# Design review: a minibinder against a MarR family regulator

The binder covers a mostly helical surface of a MarR family transcriptional regulator from Pseudomonadota. Arginines are plentiful on this surface, alongside a nonpolar patch of leucine and tryptophan side chains. The binder is a 64-residue chain with a short N-terminal loop and two helices.

Target sequence: MPNEKRDLSDETVTAWARLVRISQAVLSKVEADLKAADLPPLSWYDALLELERARPDGLRPYQLQERMLLAQYNMSRLTDRLAKAGYIEREDCSDDGRGQILKIDSAGRGLLQRMWPVYRKAIAAHFAEKLDTDETAALSRMLIKLR

Starting design: QHYYTSKEAFVERMERELREMKEKVEEAKKNGGSVEKVIEESEFFMPLIENDYAEYKALVAAEQ

In silico complex, binder last:
């Protein structure tokens, strides 16, 4: 067997592949549950929750992008859609002469309340119910090491 | 990540939420709105604030 400092073990490669594939599969199942309930994509919940946490000051788009759980390729499209749907407000930032501050609207807070029961049930079904309490705690501890 | 840098910041956020809730209750009473819906909103959002503070405390404890 090669020196472990030079090569990745079979267990390491397997764990890496599982982290990537299973996280994507679980997220896909959560998205399907939201869609079946005629709710917006998880990225809308993700963005609105971060803006809720940033009340009352709000966030600039780059700050929102950094805080979101889900990676976003096109922040301006996401924010445009949220604003058009009435879930956020966009305020011009005069201090920088450019840019905007995003703030959650009352309708957006309502959407969080509507989406959570379906989202919570999806997390339970596709993630939480697969693990016992000790396994959940251990997974959380192991994942924080990868920060 | 966490949203609080001090317990004073947490207190300020909680005081603001309570003030906003009181204002919404008064508006509902005045305009014939639903006080129950205001309470349901508060019951949904208050735990988010508490959880964020709990995460802040855990991070501070881990740094020691």
């Amino acid at each position: 067997m090669p020196n472990e400092k030079r090569d990745l073990s079979d267990e390491t490669v397997t764990a890496w592949a599982r982290l990537v594939r299973i996280s994507q599969a679980v997220l896909s199942k959560v998205e399907a549950d939201l869609k079946a309930a005629d709710l917006p994509p998880l990225s809308w919940y993700d963005a609105l929750l971060e803006l809720e946490r940033a009340r009352p000051d709000g966030l600039r788009p780059y700050q929102l992008q950094e805080r979101m759980l889900l990676a976003q390729y096109n922040m301006s499209r996401l924010t445009d859609r949220l604003a058009k749907a009435g879930y956020i407000e966009r305020e011009d930032c005069s201090d920088d002469g450019r840019g905007q501050i995003l703030k959650i609207d009352s309708a957006g807070r309502g959407l969080l309340q509507r989406m959570w029961p379906v989202y919570r049930k999806a997390i339970a079904a596709h993630f939480a119910e697969k693990l016992d309490t000790d396994e959940t705690a251990a997974l959380s501890r192991m994942l924080i090491k990868l920060r | 990540q966490h949203y609080y840098t001090s317990k004073e910041a947490f207190v300020e956020r909680m005081e603001r939420e309570l003030r906003e809730m009181k204002e919404k209750v008064e508006e509902a009473k005045k305009n014939g709105g639903s006080v129950e819906k205001v309470i349901e909103e508060s019951e949904f959002f208050m735990p988010l604030i508490e959880n964020d503070y709990a995460e802040y405390k855990a991070l501070v404890a881990a740094e020691q």

Every structure and outcome here is computed, and none is measured in an experiment.

In the starting model, the binder's first helix faces the target's E52, R55, P56 and R109. Its second helix lays F44, F45 and L48 against the target's L49, E52, R109, L112, Q113 and W116. Substitutions always refer to the binder, and each trial is made from, and compared with, the best design so far.

## Trial 1: Q1N/Y3L/F44M

The predicted effect of Q1N/Y3L/F44M is strongly negative. Beforehand, Q1 only grazes the target's R67 and R147, Y3 rests on its R53, and F44 sits against its L112, Q113 and W116. The variant has no reliable placement on the target. Flexible methionine may fill that patch less well than a flat ring, but Y3L also removes an aromatic contact, so the cause is unresolved. The starting design stays.

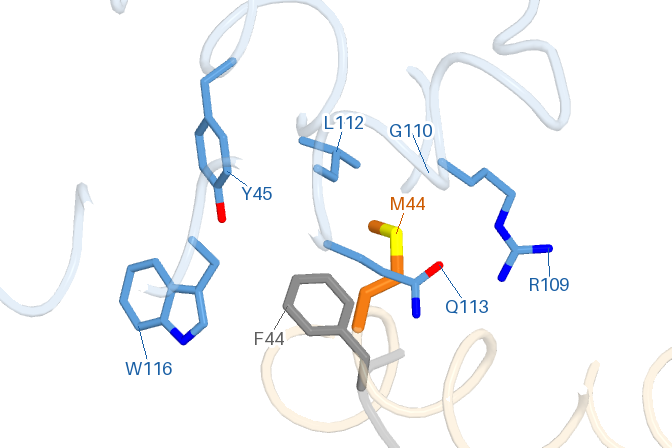
F44M near target L112, Q113 and W116, overlaid on the earlier pose, with the old side chain gray, the new one orange and target residues blue. The close-ups each come from a single predicted structure, whose polar contacts are dashed; the discussion ignores those that don't recur across predictions.

## Trial 2: K24Y

With K24Y, the modelled interaction gets much weaker. K24, in the first helix, lies close to the target's R109, an apparently unfavorable pairing of positive charges. Tyrosine removes that pairing, yet the binder no longer settles into a dependable pose. The contacts do not explain the loss, and lysine stays.

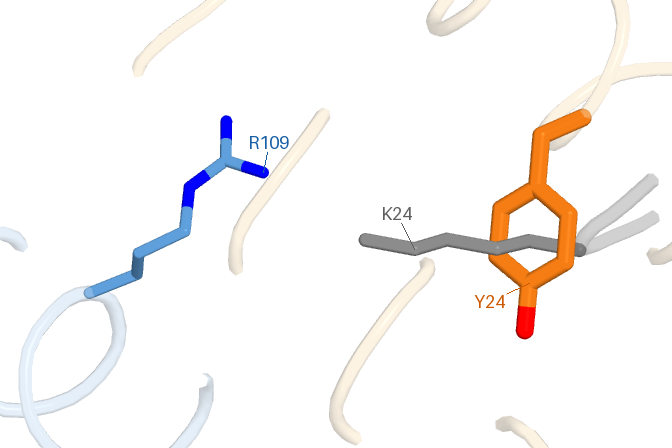
K24Y beside target R109, overlaid on the earlier pose.

## Trial 3: H2R/K29E

H2R/K29E is predicted to be harmful. Neither H2 in the loop nor K29 in the first helix has a lasting contact with the target, but the variant's placement becomes uncertain. An indirect effect of altered charge is possible, though it cannot be assigned to either substitution. The pair is dropped.

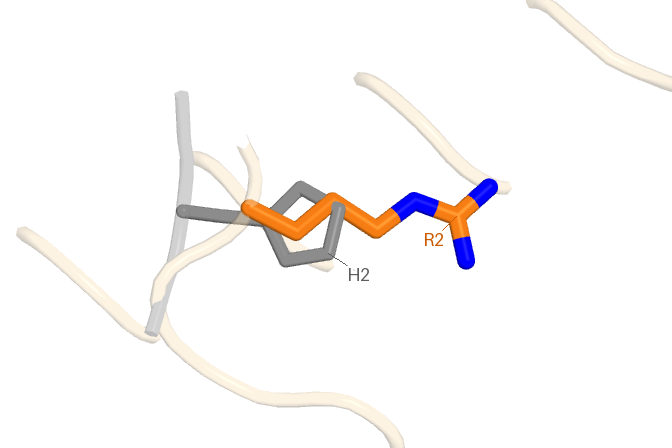
H2R overlaid on the earlier pose, with no target residue near enough to draw.

## Trial 4: T5G/K37A/A54K

T5G/K37A/A54K is expected to enhance affinity. Position 5 is in the loop and positions 37 and 54 are in the second helix, and none touches the target consistently before or after.

The contacts change elsewhere. The binder's R13 gives up a salt bridge with the target's E52, leaves the like-charged R55 and settles against the target's R53. The binder's L59 gains a backbone hydrogen bond to the target's R147. This suggests a small adjustment in how the binder sits, with no single substitution identifiable as the cause. All three are carried forward.

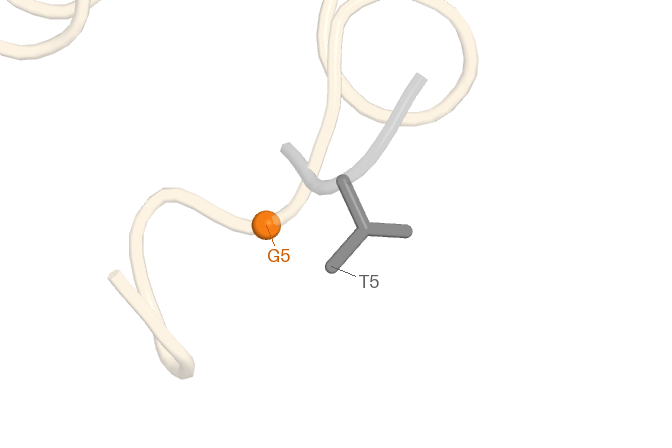
T5G, with no target residue close enough to show.

## Trial 5: K24G

K24G has a large negative predicted effect. Glycine removes the positive charge near the target's R109, and no convincing pose remains. Since bulky tyrosine and tiny glycine both fare badly here, lysine may provide something that its target contact does not reveal, such as support for the binder's own helix. K24 is retained.

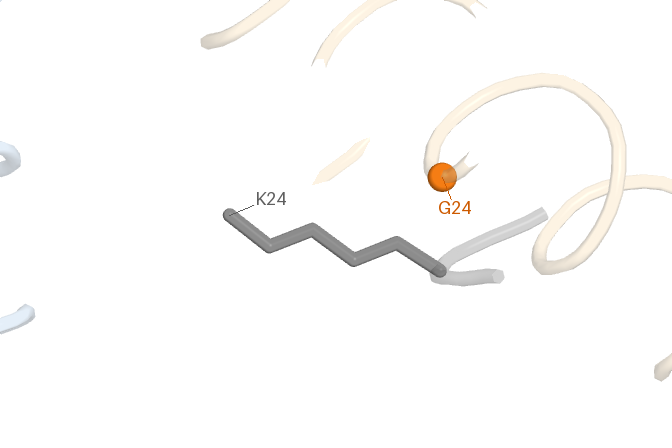
K24G overlaid on the earlier pose, with no target residue within drawing range.

## Trial 6: R13Q/F44M

The modelled interaction weakens sharply with R13Q/F44M. R13 had rested on the target's R53, and F44 on its L112, Q113 and W116. With a shorter side chain at one site and no ring at the other, the binder cannot be placed with confidence. F44M is shared with trial 1, which casts suspicion on it, although it has company both times. Neither substitution is kept.

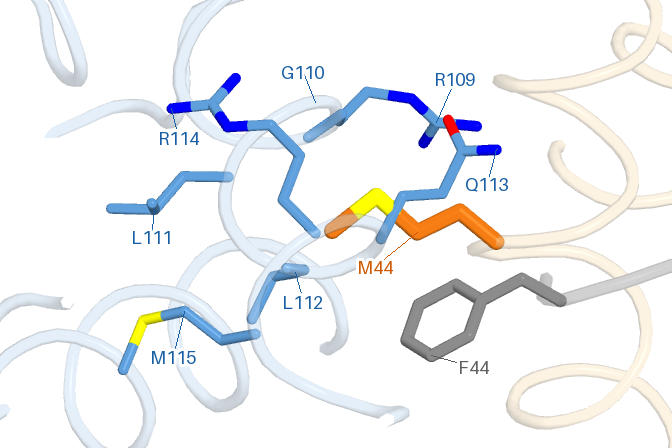
F44M overlaid on the earlier pose, near target residues including R109, L112 and Q113.

## Trial 7: F44H

F44H is expected to reduce affinity greatly. This substitution alone is enough to leave the binder without a reliable pose. Histidine keeps a flat ring, but it is smaller and more polar than phenylalanine, and is likely a poor match for the target's L112 and W116. Taken with the methionine variants, this suggests that the patch prefers a side chain that is both aromatic and hydrophobic. F44 stays.

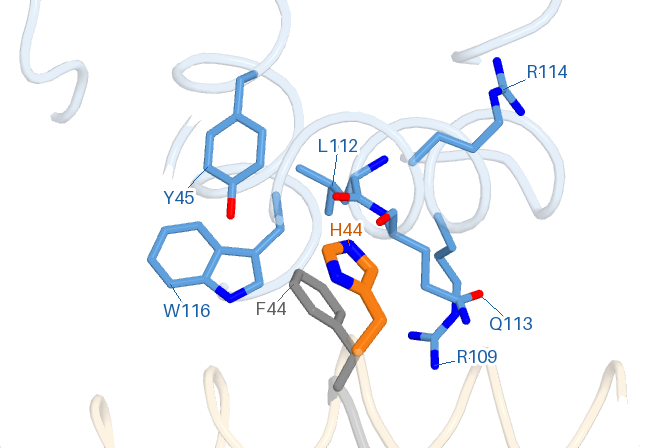
F44H overlaid on the earlier pose, near target L112, Q113 and W116.

## Trial 8: R16E

R16E is predicted to be very harmful. R16, in the first helix, lies against the target's P56 and hydrogen-bonds to the backbone of its R55, despite their like charges. Glutamate might seem a natural partner for R55, but the variant's pose is unreliable. Arginine's reach over this target loop probably matters more than charge matching, and glutamate also cannot donate the hydrogen bond. R16 is retained.

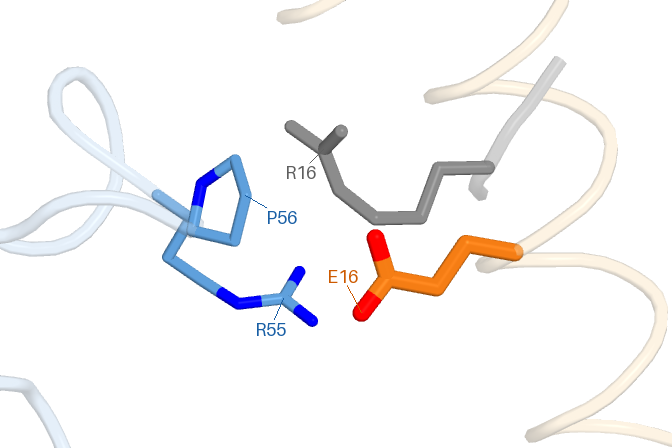
R16E beside target R55 and P56.

## Trial 9: R13D/E40T/F45N

For R13D/E40T/F45N, the predicted effect is heavily negative. Originally R13 leans on the target's R53, E40 just brushes its Q113, and F45 lies across its E52, R109 and Q113. The variant finds no dependable position. Aspartate and asparagine offer much less surface than the residues they replace, so lost packing is a plausible cause, but the individual effects cannot be separated. The set is discarded.

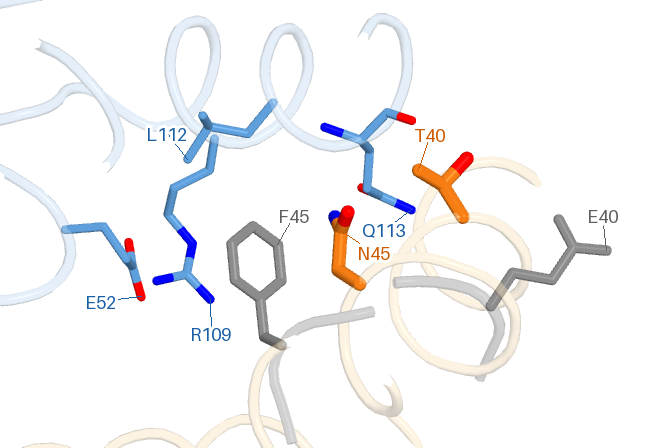
F45N and E40T overlaid on the earlier pose, with target E52, R109, L112 and Q113.

## Trial 10: E17R

E17R makes the modelled interaction far weaker. E17, in the first helix, forms salt bridges with the target's R55 and R109, although it is also near the acidic E52. Arginine instead lies against the target's R53 and R55 and hydrogen-bonds to the R53 backbone.

Other contacts shift too. The binder's R13 moves from the target's R53 to its R55 and P56, R16 loses its backbone hydrogen bond, and L59 leaves the target's I144. The new contacts apparently cannot make up for reversing a charge between target arginines. E17 stays.

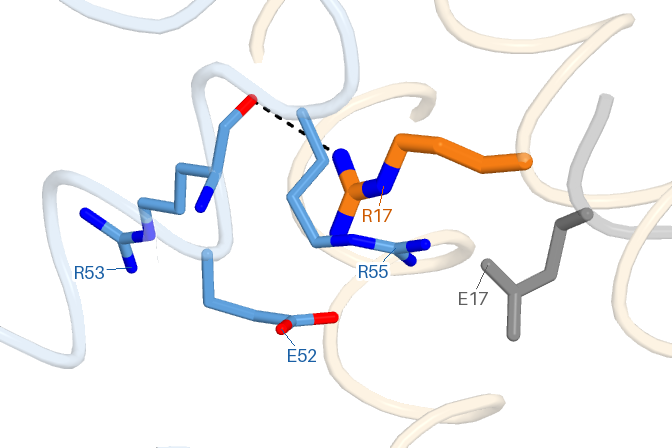
E17R with target E52, R53 and R55, the old binder overlaid on the new pose.

## Trial 11: E20K/D52P

A steep drop in affinity is predicted for E20K/D52P. E20 had formed a salt bridge with the target's R55, while D52 both rested on and paired with its R53. No trustworthy pose survives. Lysine brings positive charge toward an arginine, and proline removes an acid while probably distorting the second helix. Either could account for the result, and both are rejected.

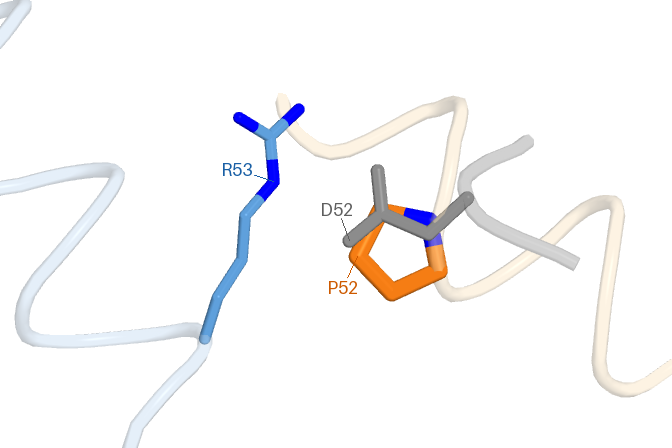
D52P beside target R53, overlaid on the earlier pose.

## Trial 12: H2R/P47D

The modelled interaction gets stronger with H2R/P47D. The new R2 only skims the target's R67, where histidine had no lasting contact. Position 47, in the second helix, stays clear of the target as either residue. Meanwhile, the binder loses the backbone hydrogen bonds involving R16 and L59, and F45 parts from the target's Q113.

These contacts do not explain the gain. Replacing proline may make the helix more regular, but that is an inference, and H2R was also part of the unfavorable pair in trial 3. Both substitutions join the best design so far.

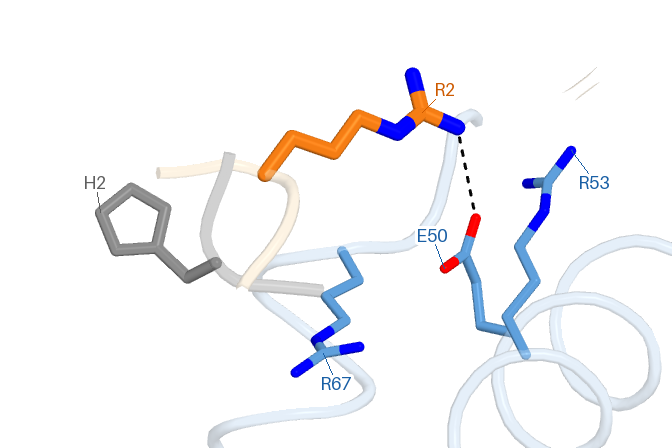
H2R with target E50, R53 and R67, the old binder overlaid on the new pose.

## Trial 13: R2Q/E41Y

R2Q/E41Y is predicted to do substantial harm. R2 has only a marginal contact with the target's R67, while E41 in the second helix rests on its Q113. The variant cannot be positioned reliably. Tyrosine may crowd that helix contact, and it removes negative charge near the target's R109, though R2Q could also contribute. The pair is not kept.

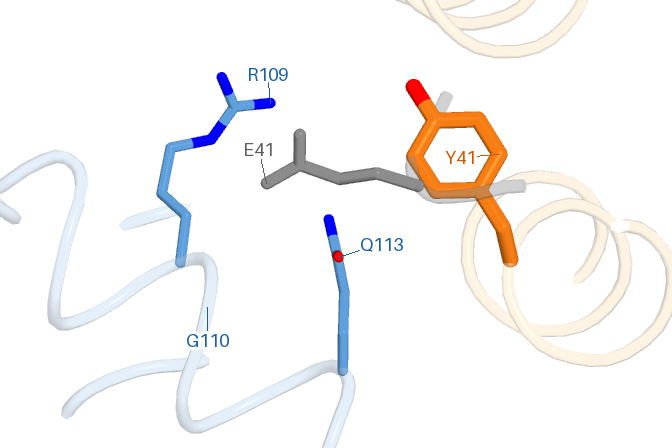
E41Y near target R109, G110 and Q113.

## Trial 14: E50L

The predicted effect of E50L is positive. The binder's position 50, in the second helix, makes no persistent target contact as glutamate or leucine. The new interaction is in the loop, where the binder's Y3 gains a hydrogen bond to the target's R67. Leucine favors helices and might improve packing within the binder, helping to position that loop. The benefit belongs to this substitution, although the mechanism is uncertain, and it is carried forward.

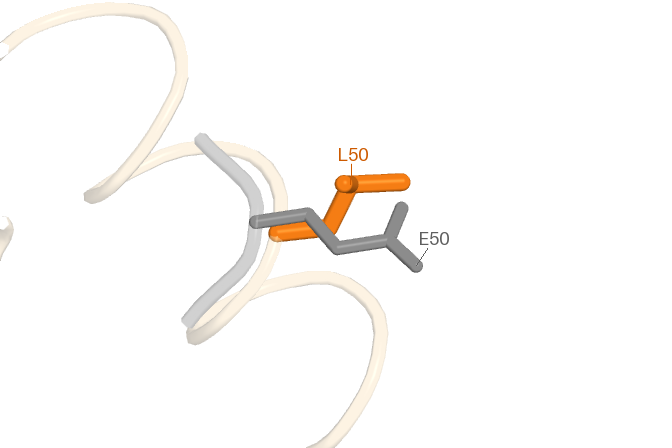
E50L, with no target residue near enough to appear.

## Trial 15: L48M

L48M is predicted to be harmless, with essentially no change. Leucine lies against the target's L49, and methionine keeps that contact while also reaching its E52. The binder's R2 also moves away from the like-charged target R53. The site seems to accept either nonpolar chain, and the extra contact brings no evident benefit. The best design so far keeps L48.

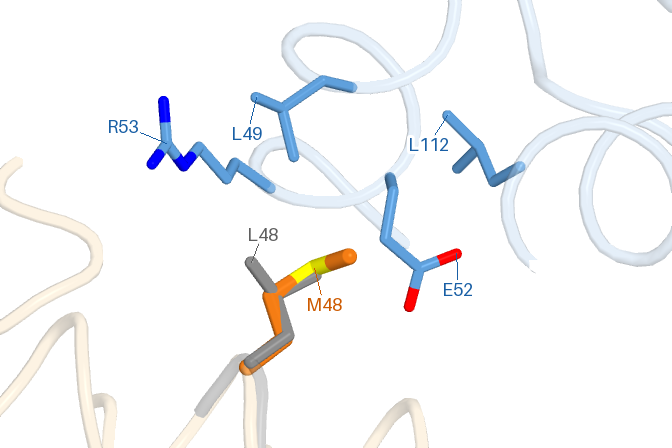
L48M among target L49, E52, R53 and L112.

## Trial 16: Y3L/M46F/K54A

Y3L/M46F/K54A is expected to reduce affinity. Y3 both lies against and hydrogen-bonds to the target's R67, whereas leucine, lacking the ring and hydroxyl, loses touch with the target. Binder positions 46 and 54 have no lasting target contact in either form.

Elsewhere, E17 regains a salt bridge with the target's R55 and R2 moves away from its R53, but these changes do not compensate. Losing tyrosine is the most visible explanation, although K54A also undoes part of trial 4. None is retained.

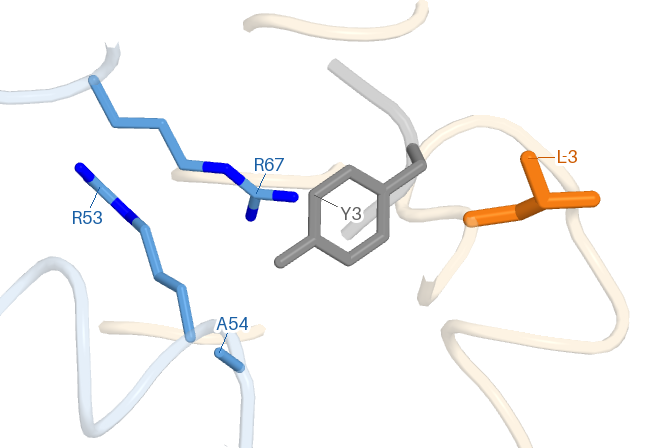
Y3L near target R53, A54 and R67.

## Trial 17: R16H/E41D/E63F

With R16H/E41D/E63F, the modelled interaction is much weaker. Histidine scarcely reaches the target's R55 and P56, which R16 had covered. D41 keeps the contact with the target's Q113 and adds hydrogen bonding, while F63 lies against its R147, which glutamate only grazed.

The binder also gains a Y4 hydrogen bond to target R53, an E17 salt bridge to target R55 and F45 packing against target Q113. However, Y3 loses its hold on target R67. The contacts lost at R16 and Y3 may outweigh all these additions, though no substitution is isolated. The set is dropped.

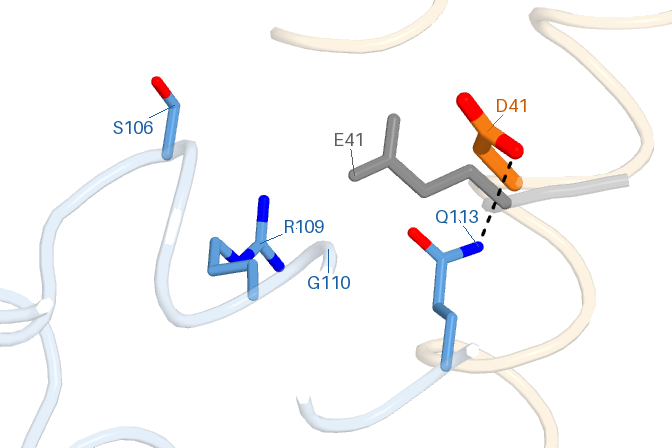
E41D near target S106, R109, G110 and Q113.

## The resulting design

The best design overall comes from trial 14 and carries H2R/T5G/K37A/P47D/E50L/A54K. Its modelled interaction is far stronger than that of the start, and its interface is predicted with confidence.

Final design: QRYYGSKEAFVERMERELREMKEKVEEAKKNGGSVEAVIEESEFFMDLILNDYKEYKALVAAEQ

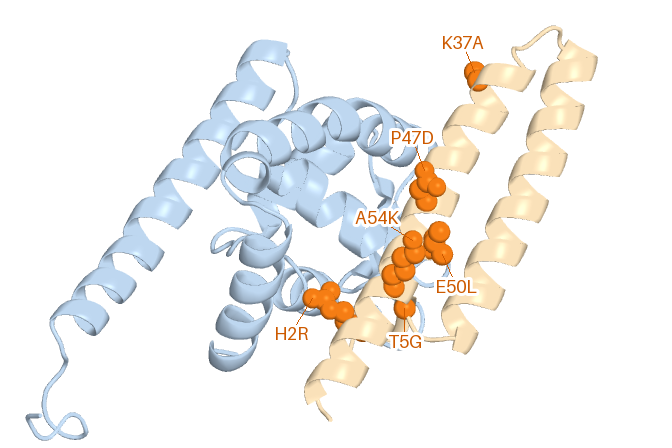
The whole final complex, with the target pale blue, the binder pale orange and side chains that differ from the start as orange spheres.

## What this target wants

The predictions favor a hydrophobic aromatic residue at binder position 44, against the target's L112, Q113 and W116. Beside it, F45 covers the target's E52 and R109, though its role is never tested alone. Position 48 accepts leucine or methionine against the target's L49.

They also favor acids facing the target's arginines: E17 with R109, E20 with R55 and R109, and D52 with R53. The evidence is most direct for E17. Long arginines suit binder position 16, over the target's R55 and P56, and probably position 13, against its R53. In the binder's loop, Y3 offers a ring and hydroxyl to the target's R67, and Y4 rests on its R53.

The models argue against making position 44 polar, reversing the charge at 16 or 17, or replacing K24 merely because it is near an arginine. Extra contacts alone do not ensure a stronger predicted interaction. Every retained substitution lies at the edge of the interface or away from it, so the predictions favor preserving the central contacts while varying the residues that may support them.